Side-chain swaps in a nanobody against an ATP synthase subunit

The target was a protein from unclassified Candidatus Omnitrophota containing the N-terminal domain of the ATP synthase F1 delta/epsilon subunit. Its binding site lay across several strands and their neighbouring loops.

Target sequence: MASLKSRVPPKIMEKDFLLTILCPDKKLYEGRIKSLIVPSELGYLGVLANHAPLITNLVPGKITIRNPSDEITVLHAHGKGFLEVFKNNVTLLVSAA

The binder was a 123-residue nanobody with this starting sequence: QWQLVESGGGLVQAGGSLRLSCTASGFTFSTHGMGWYRQTAGNEREWVAFINPAGGTGYADSVKGRFTISRDNAKNTVYLQMNSLKPEDTAVYYCAALVHENVGGTRSAHAYWGQGTPVTVSS

Computed backbone of the complex, before any changes:
Amino acid sequence: MASLKSRVPPKIMEKDFLLTILCPDKKLYEGRIKSLIVPSELGYLGVLANHAPLITNLVPGKITIRNPSDEITVLHAHGKGFLEVFKNNVTLLVSAA
Amino acid sequence: QWQLVESGGGLVQAGGSLRLSCTASGFTFSTHGMGWYRQTAGNEREWVAFINPAGGTGYADSVKGRFTISRDNAKNTVYLQMNSLKPEDTAVYYCAALVHENVGGTRSAHAYWGQGTPVTVSS
């Protein structure tokens, strides 16, 4: 009888998260990233992995994306939208690119 | 496979109220975000309201205080209560489902749309 049990509940601390940017008829971005800066109604907001749940409005402005290789992508939100953070899934709902 | 059917649109005078409904089929409603878009005659599309699976909500500034999004997960239905309607609220209103899929460890997100329900607010 084995006296050892494999109980490795690996506490996986995510270092990145999935970002999806959607407009009504298409996906403008999808990828795993390590940081996001967005123009929220309360000012620019930074999002990292494991961020608490959040829904807030987006205003026009710069979206800054850093991927796991530290490459920067800059997009511009030209209209209003929503940010949703839920676990390690982050979704930007935008009206136009 | 995924189907969203909007209802409740119509003609109403300014200051009036309408309640839009959107019934979903072909997916587990309770685990997904739901929202409402509108498209005006000038083809401007605007996210109007969003509700996540936990019941958190967001609204466009243009409708805050006048519109309320809610969901009834037992009926697979999301609602948009529209009060104090203005002529600028005239648009086709589309229900949207934000679906997160996790297939084989690969996550993705998709949006699905209904066919829309027209709302006309006369002065």

All structures and binding outcomes here were estimated by computation, and none was measured. Residues are numbered sequentially along each chain, without an antibody numbering scheme.

The site mixed hydrophobic residues, such as I55, F82, F86 and L93, with polar ones, such as K27, E30 and E84. The starting binder met it with two variable loops, CDR2 and CDR3, and with framework residues including Y37, W47 and W113. Each round made one or more swaps in the running best, initially the starting design.

Round 1 tried F50E+T57V+G58I+Y59S in CDR2, and predicted affinity was far lower than that of the running best. Binder F50 had rested against target I55, F82, E84 and L93, T57 and G58 had grazed target I55, and the backbone of Y59 had hydrogen-bonded to target N57. The variant could not be placed reliably. A glutamate probably suited neither the hydrophobic patch nor the acidic target E84, although any of the four swaps could have contributed.

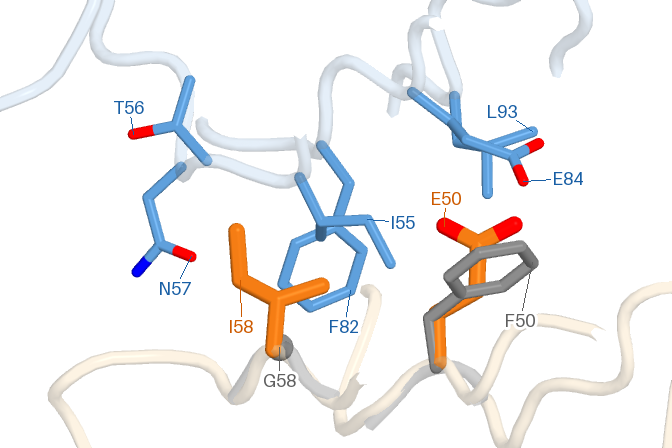
F50E and G58I are laid onto the earlier pose near target I55, F82, E84 and L93, with old side chains gray, new ones orange and target residues blue. The close-ups each come from a single predicted structure, whose polar contacts are dashed; some don't hold up in repeat predictions, and the text doesn't count them.

Under H32Y, in round 2, the modelled interface became weaker. This CDR1 histidine had no steady contact with the target, and the variant's placement was uncertain, so contacts did not explain the loss.

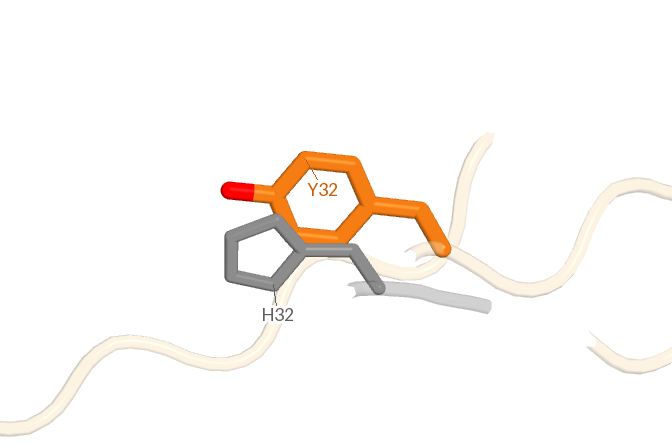
H32Y is shown with no target residue close enough to draw.

In round 3, the binder bearing A54I+G56I+N102Y+H110N was predicted to stick better than the running best. In CDR2, I54 reached target F86, where alanine had made no steady contact, and I56 lay against target P53 and I55, where glycine had only brushed I55. In CDR3, N110 turned a faint contact with target K27 into a hydrogen bond, while position 102 stayed out of steady contact. Binder P53 also met target F86, and binder S108 bonded to target E30. Added hydrophobic cover and better polar pairing were both plausible causes. All four swaps were carried forward.

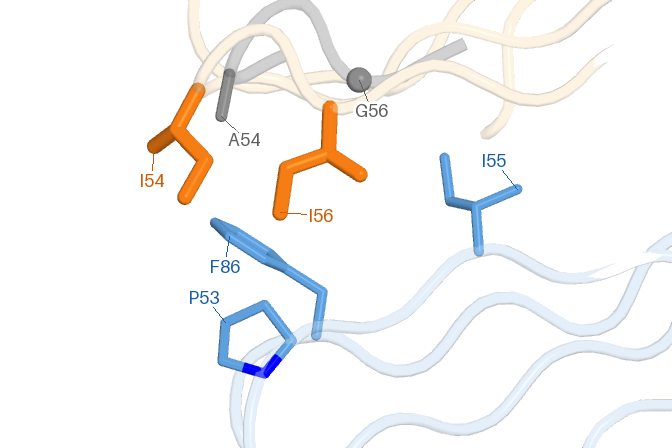
G56I and A54I are shown with target P53, I55 and F86.

Incorporating N110H in round 4 reduced predicted affinity. This single reversal exchanged the hydrogen bond to target K27 for glancing contacts with target L22 and K27, and binder W47 and F50 both lost their packing against target L93. Asparagine therefore mattered in its own right, perhaps because its compact amide was well placed to accept a bond from the lysine. N110 stayed.

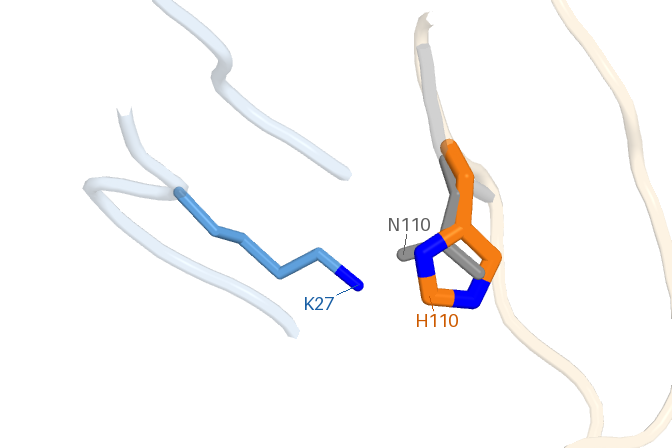
N110H is shown with target K27.

Round 5 tried I56V+Y59T+R107S+A109H, and computed affinity was lower. The shorter V56 still reached target I55 but no longer target P53. T59 preserved the backbone bond to target N57, and S107, like the arginine, only skimmed the surface. H109 gained a hydrogen bond to target T91 but lost the backbone bond to target E30, with which binder S108 also stopped bonding. A loosened CDR3 may have outweighed the new contacts.

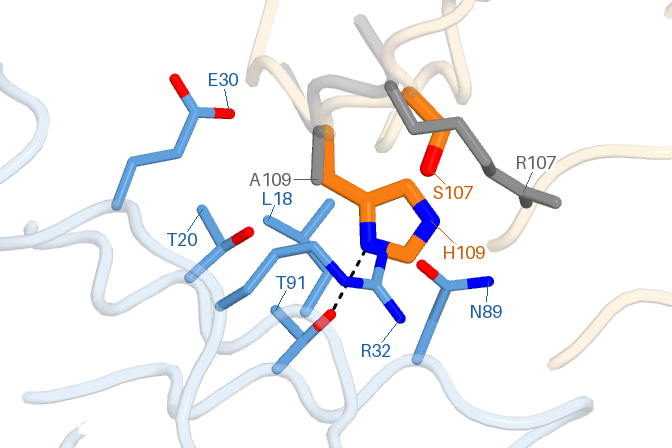
A109H and R107S are shown with target L18, T20, E30, R32, N89 and T91.

Under F50W+T57S+Y59G+S108I, in round 6, the predicted interface became much weaker. W50 hydrogen-bonded to target E84 but gave up target I55, and binder W47 shifted off target L93 and V94. Lacking a hydroxyl, I108 merely leaned on target E30, where serine had bonded to target K27 and E30. Binder positions 57 and 59 kept their contacts. The larger ring and the lost polar bonds were both reasonable suspects.

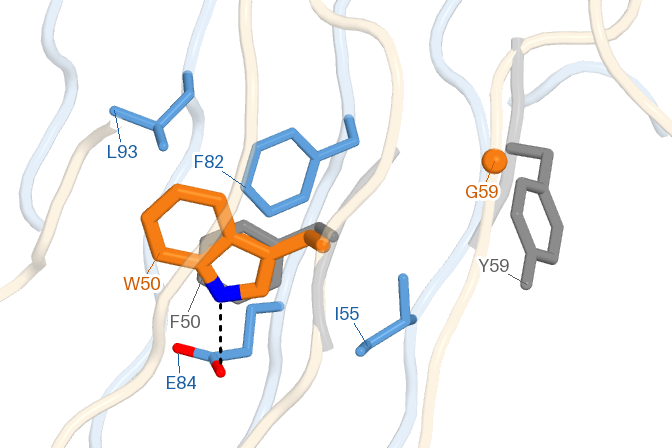
F50W and Y59G are shown with target I55, F82, E84 and L93.

In round 7, the binder bearing L98V was expected to stick about as well as the running best. This CDR3 side chain exchanged target T91 for target L22, while binder R107 gained target L18 and binder F50 lost target I55. A smaller aliphatic residue seemed tolerable but offered no advantage, and L98 was retained.

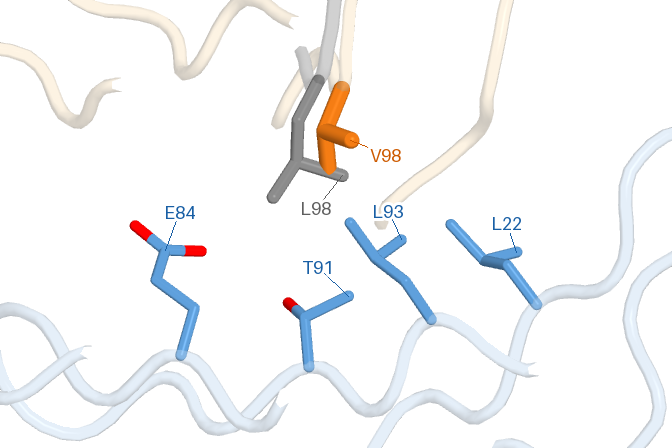
L98V is shown with target L22, E84, T91 and L93.

Incorporating I56L+G58W+L98Q+A109H in round 8 sharply reduced predicted affinity, and no dependable binding arrangement emerged. The swaps reshaped the side chain lying on target P53 and I55, put a large ring near target F82, made the contact with target T91 polar, and enlarged the residue against target T20. Crowding was a plausible cause, but no single swap could be blamed.

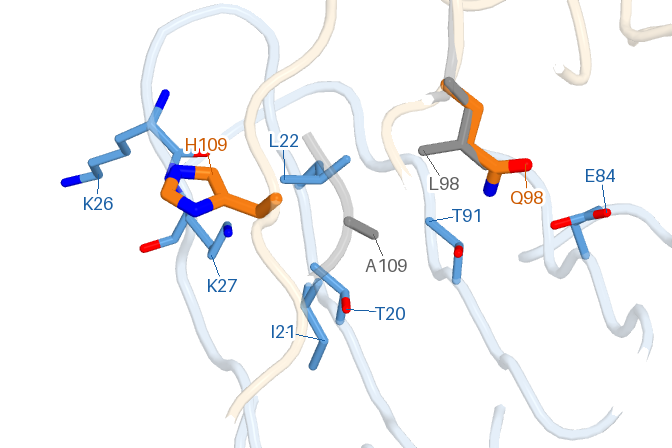
A109H and L98Q are laid onto the earlier pose near target T20, L22, K27, E84 and T91.

Round 9 tried H32Y+R107P, and predicted affinity was far lower. Binder H32 had made no steady contact, and R107 had only brushed target L18 and N89. With the variant's position unresolved, contacts offered no explanation, although H32Y had already been unfavorable alone.

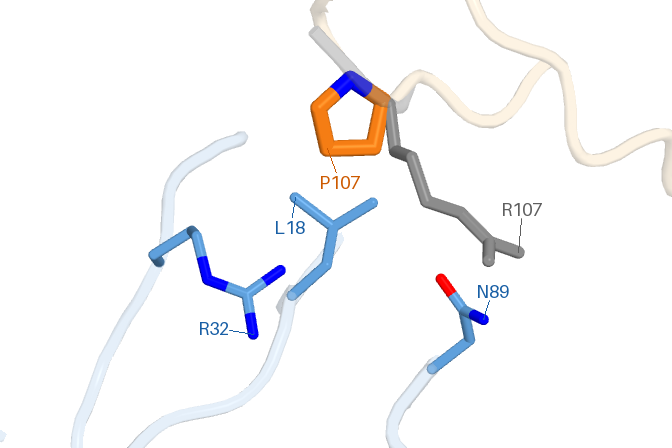
R107P is shown with target L18, R32 and N89.

Under T57Y+H100L, in round 10, the computed interface became much weaker. Like their predecessors, Y57 grazed target I55 and L100 sat against target N89. The losses appeared in the framework, where binder Y37 left target P24 and W47 no longer packed against target V94. This suggested a shift in how the binder sat, though the local contacts did not account for so large a drop.

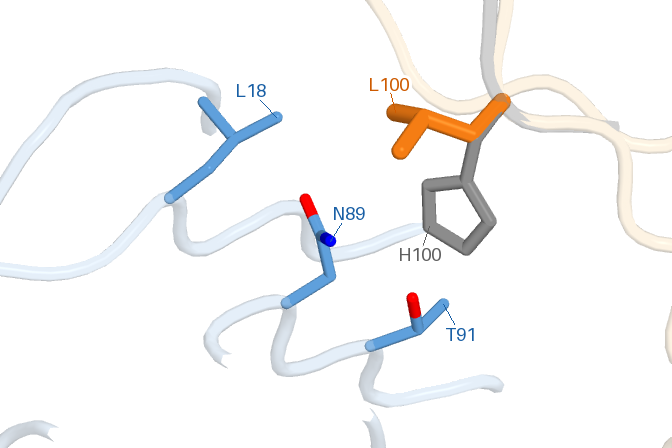
H100L is shown with target L18, N89 and T91.

In round 11, the binder bearing F50L+I56L+G58P+H100I was predicted to stick far worse, and it had no trustworthy placement. It gave up the aromatic ring against target F82 and L93 and the polar histidine beside target N89, while proline may have distorted CDR2. Simply supplying hydrophobic side chains was apparently not enough.

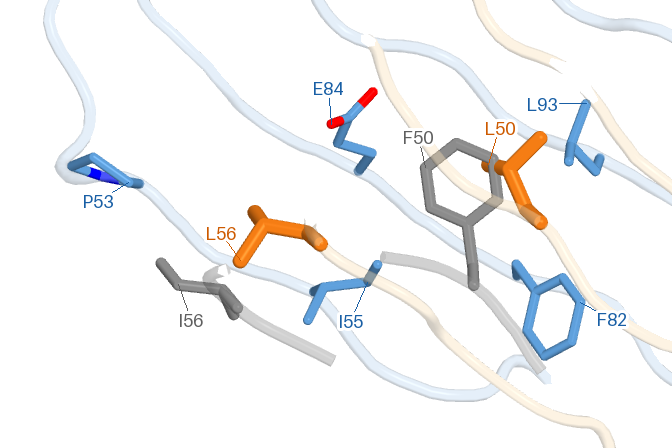
F50L and I56L are shown with target P53, I55, F82, E84 and L93.

Incorporating R107P+A111L in round 12 boosted predicted affinity. In CDR3, A111 had scarcely reached target L22, whereas the longer leucine packed against target L93. P107 remained peripheral, brushing target L18 and E30. Binder N52 gained target F86, although Y37 and W47 lost some packing. Leucine on a hydrophobic strand surface was an attractive explanation, but it was not separated from the proline, which may have stiffened the loop. Both swaps were carried forward, even though R107P had been part of a losing pair in round 9.

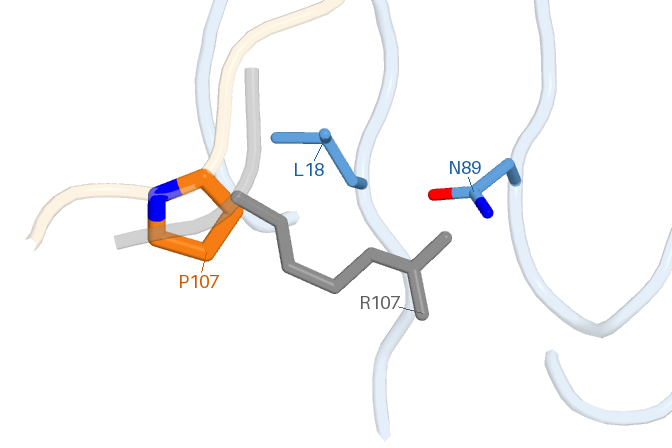
R107P is shown with target L18 and N89.

Round 13 tried N52T+L98K+H100S+P107S, and computed affinity was far lower. Binder N52, L98 and H100 had lain against target F86, T91 and N89 respectively, so three packing positions changed together with the peripheral proline. The variant could not be positioned with confidence. One possible cost was burying a charged lysine where leucine and valine had both served.

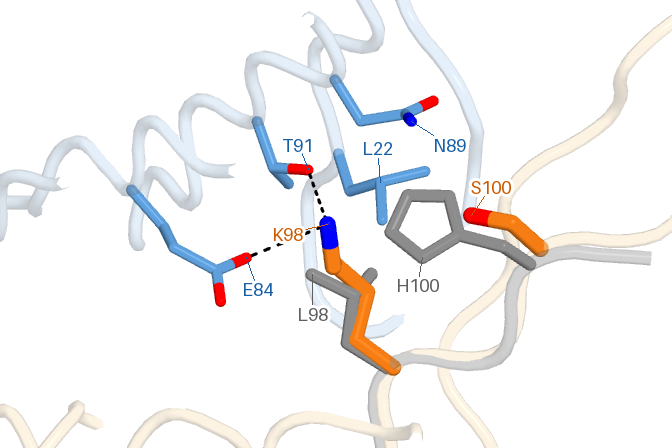
L98K and H100S are shown with target L22, E84, N89 and T91.

Under T31D, in round 14, the predicted interface became stronger. Neither residue at this CDR1 position made steady contact with the target. Elsewhere, binder Y37 regained target P24, and W47 regained target L93 and bonded to the backbone of target V94, while binder R45 and N52 lost packing. The benefit seemed indirect, and the contacts did not reveal its mechanism. D31 joined the running best.

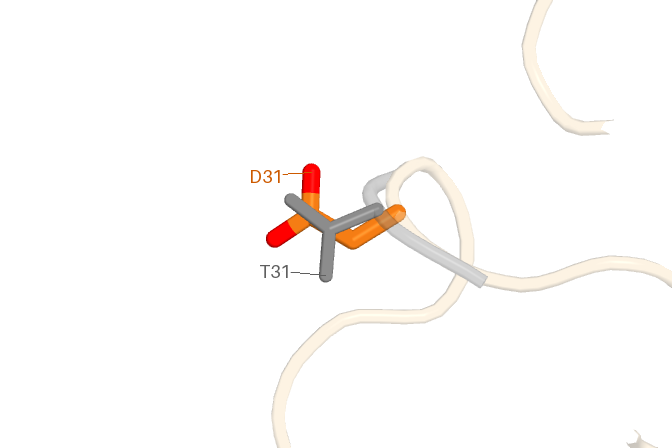
T31D is shown with no target residue near enough to draw.

In round 15, the binder bearing F50H+I51W was expected to stick far worse. H50 touched target I55 and F82 and hydrogen-bonded to target E84, but lost the phenylalanine's contact with target L93. W51 made no steady contact, where isoleucine had grazed target I55, and the framework contacts rearranged. As in round 6, a new bond to target E84 accompanied a large loss, suggesting that it could not repay disturbed hydrophobic packing.

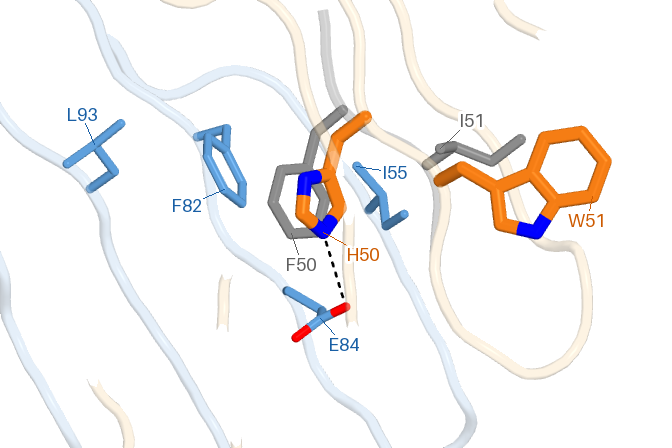
F50H and I51W are shown with target I55, F82, E84 and L93.

Incorporating I54A+N110R in round 16 greatly reduced predicted affinity. I54 had covered target P53 and F86, whereas alanine hardly reached F86. R110 lost the hydrogen bond to target K27 and brought a positive charge near that lysine. The drop agreed with round 4 and hinted that I54 was useful too, without separating the two effects.

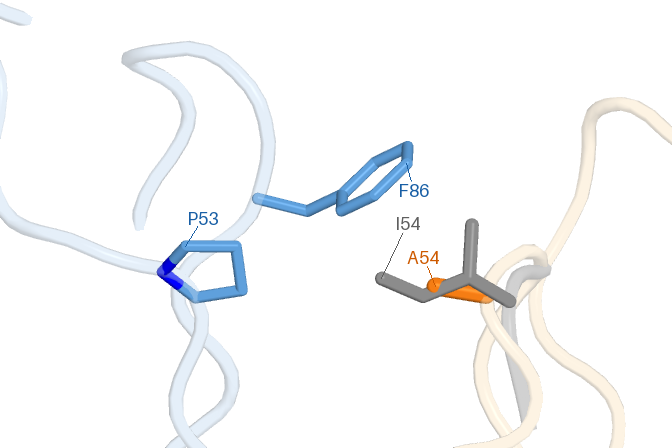
I54A is shown with target P53 and F86.

Round 17 tried P53A+G58D in the binder's CDR2, and modelled affinity was lower. A53 kept the contact with target F86. D58 went well beyond glycine's light touch, packing against target I55, T56 and F82 and hydrogen-bonding to target N57. However, backbone bonds from binder W47 to target S95 and from binder A109 to target E30 disappeared. Burying a carboxylate beside hydrophobic residues, or losing proline's rigidity, may have cost more than the new contacts returned.

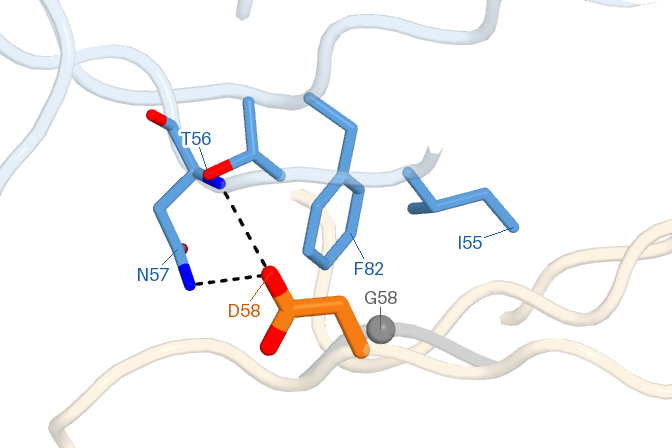
G58D is shown with target I55, T56, N57 and F82.

Under I56G, in round 18, the predicted interface stayed about as strong. Glycine gave up the packing against target P53 and only grazed target I55, but binder N52 now packed against I55, possibly compensating. I56 was retained, although it appeared dispensable in this setting.

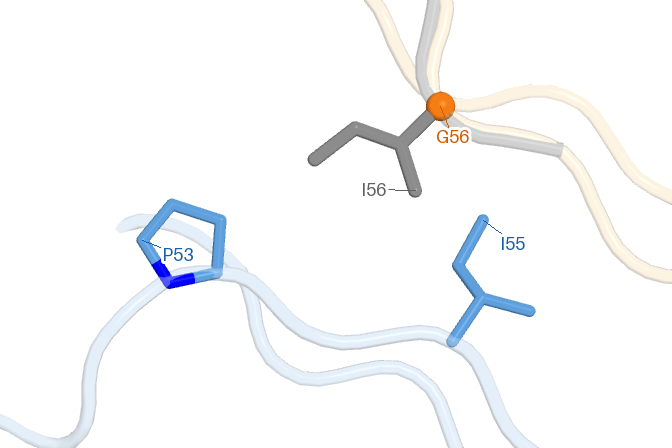
I56G is shown with target P53 and I55.

The best design overall came from round 14 and carried T31D+A54I+G56I+N102Y+R107P+H110N+A111L. It was predicted to bind far better than the start, with a confidently modelled interface.

Final sequence: QWQLVESGGGLVQAGGSLRLSCTASGFTFSDHGMGWYRQTAGNEREWVAFINPIGITGYADSVKGRFTISRDNAKNTVYLQMNSLKPEDTAVYYCAALVHEYVGGTPSANLYWGQGTPVTVSS

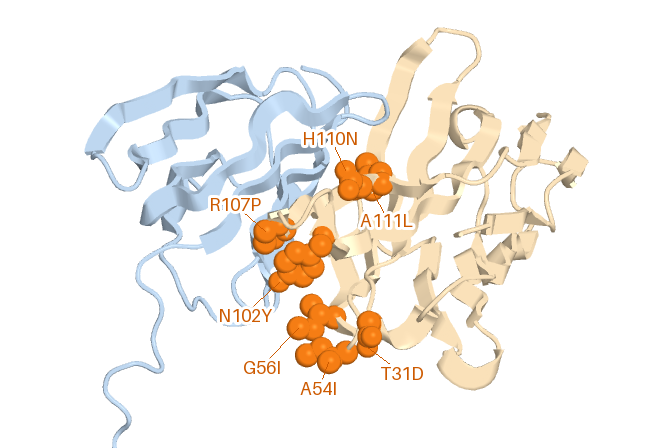
The final complex is shown with the target pale blue, the binder pale orange and the side chains that differ from the start as orange spheres.

The predictions favored a binder with an aromatic centre, W47 and F50, over target F82 and L93. Aliphatic side chains extended this cover, with I54 on target P53 and F86 and L111 on target L22 and L93, though neither was tested alone. Binder Y37 and W113 held target P24, and binder K64 paired with target E41. Along target K27 and E30, the favored CDR3 residues were compact: serine at 108, alanine bonding through its backbone at 109 and, most clearly, asparagine at 110. Aspartate at binder position 31 helped without steady contact, position 98 accepted leucine or valine, and position 56 accepted isoleucine or glycine.

The predictions disfavored tyrosine at binder position 32 and histidine at 110. Every variant that replaced binder F50, G58 or H100, or enlarged S108 or A109, also fared worse, though always alongside other swaps. Extra hydrogen bonds were not favored when they came at the expense of the central packing or the existing backbone bonds.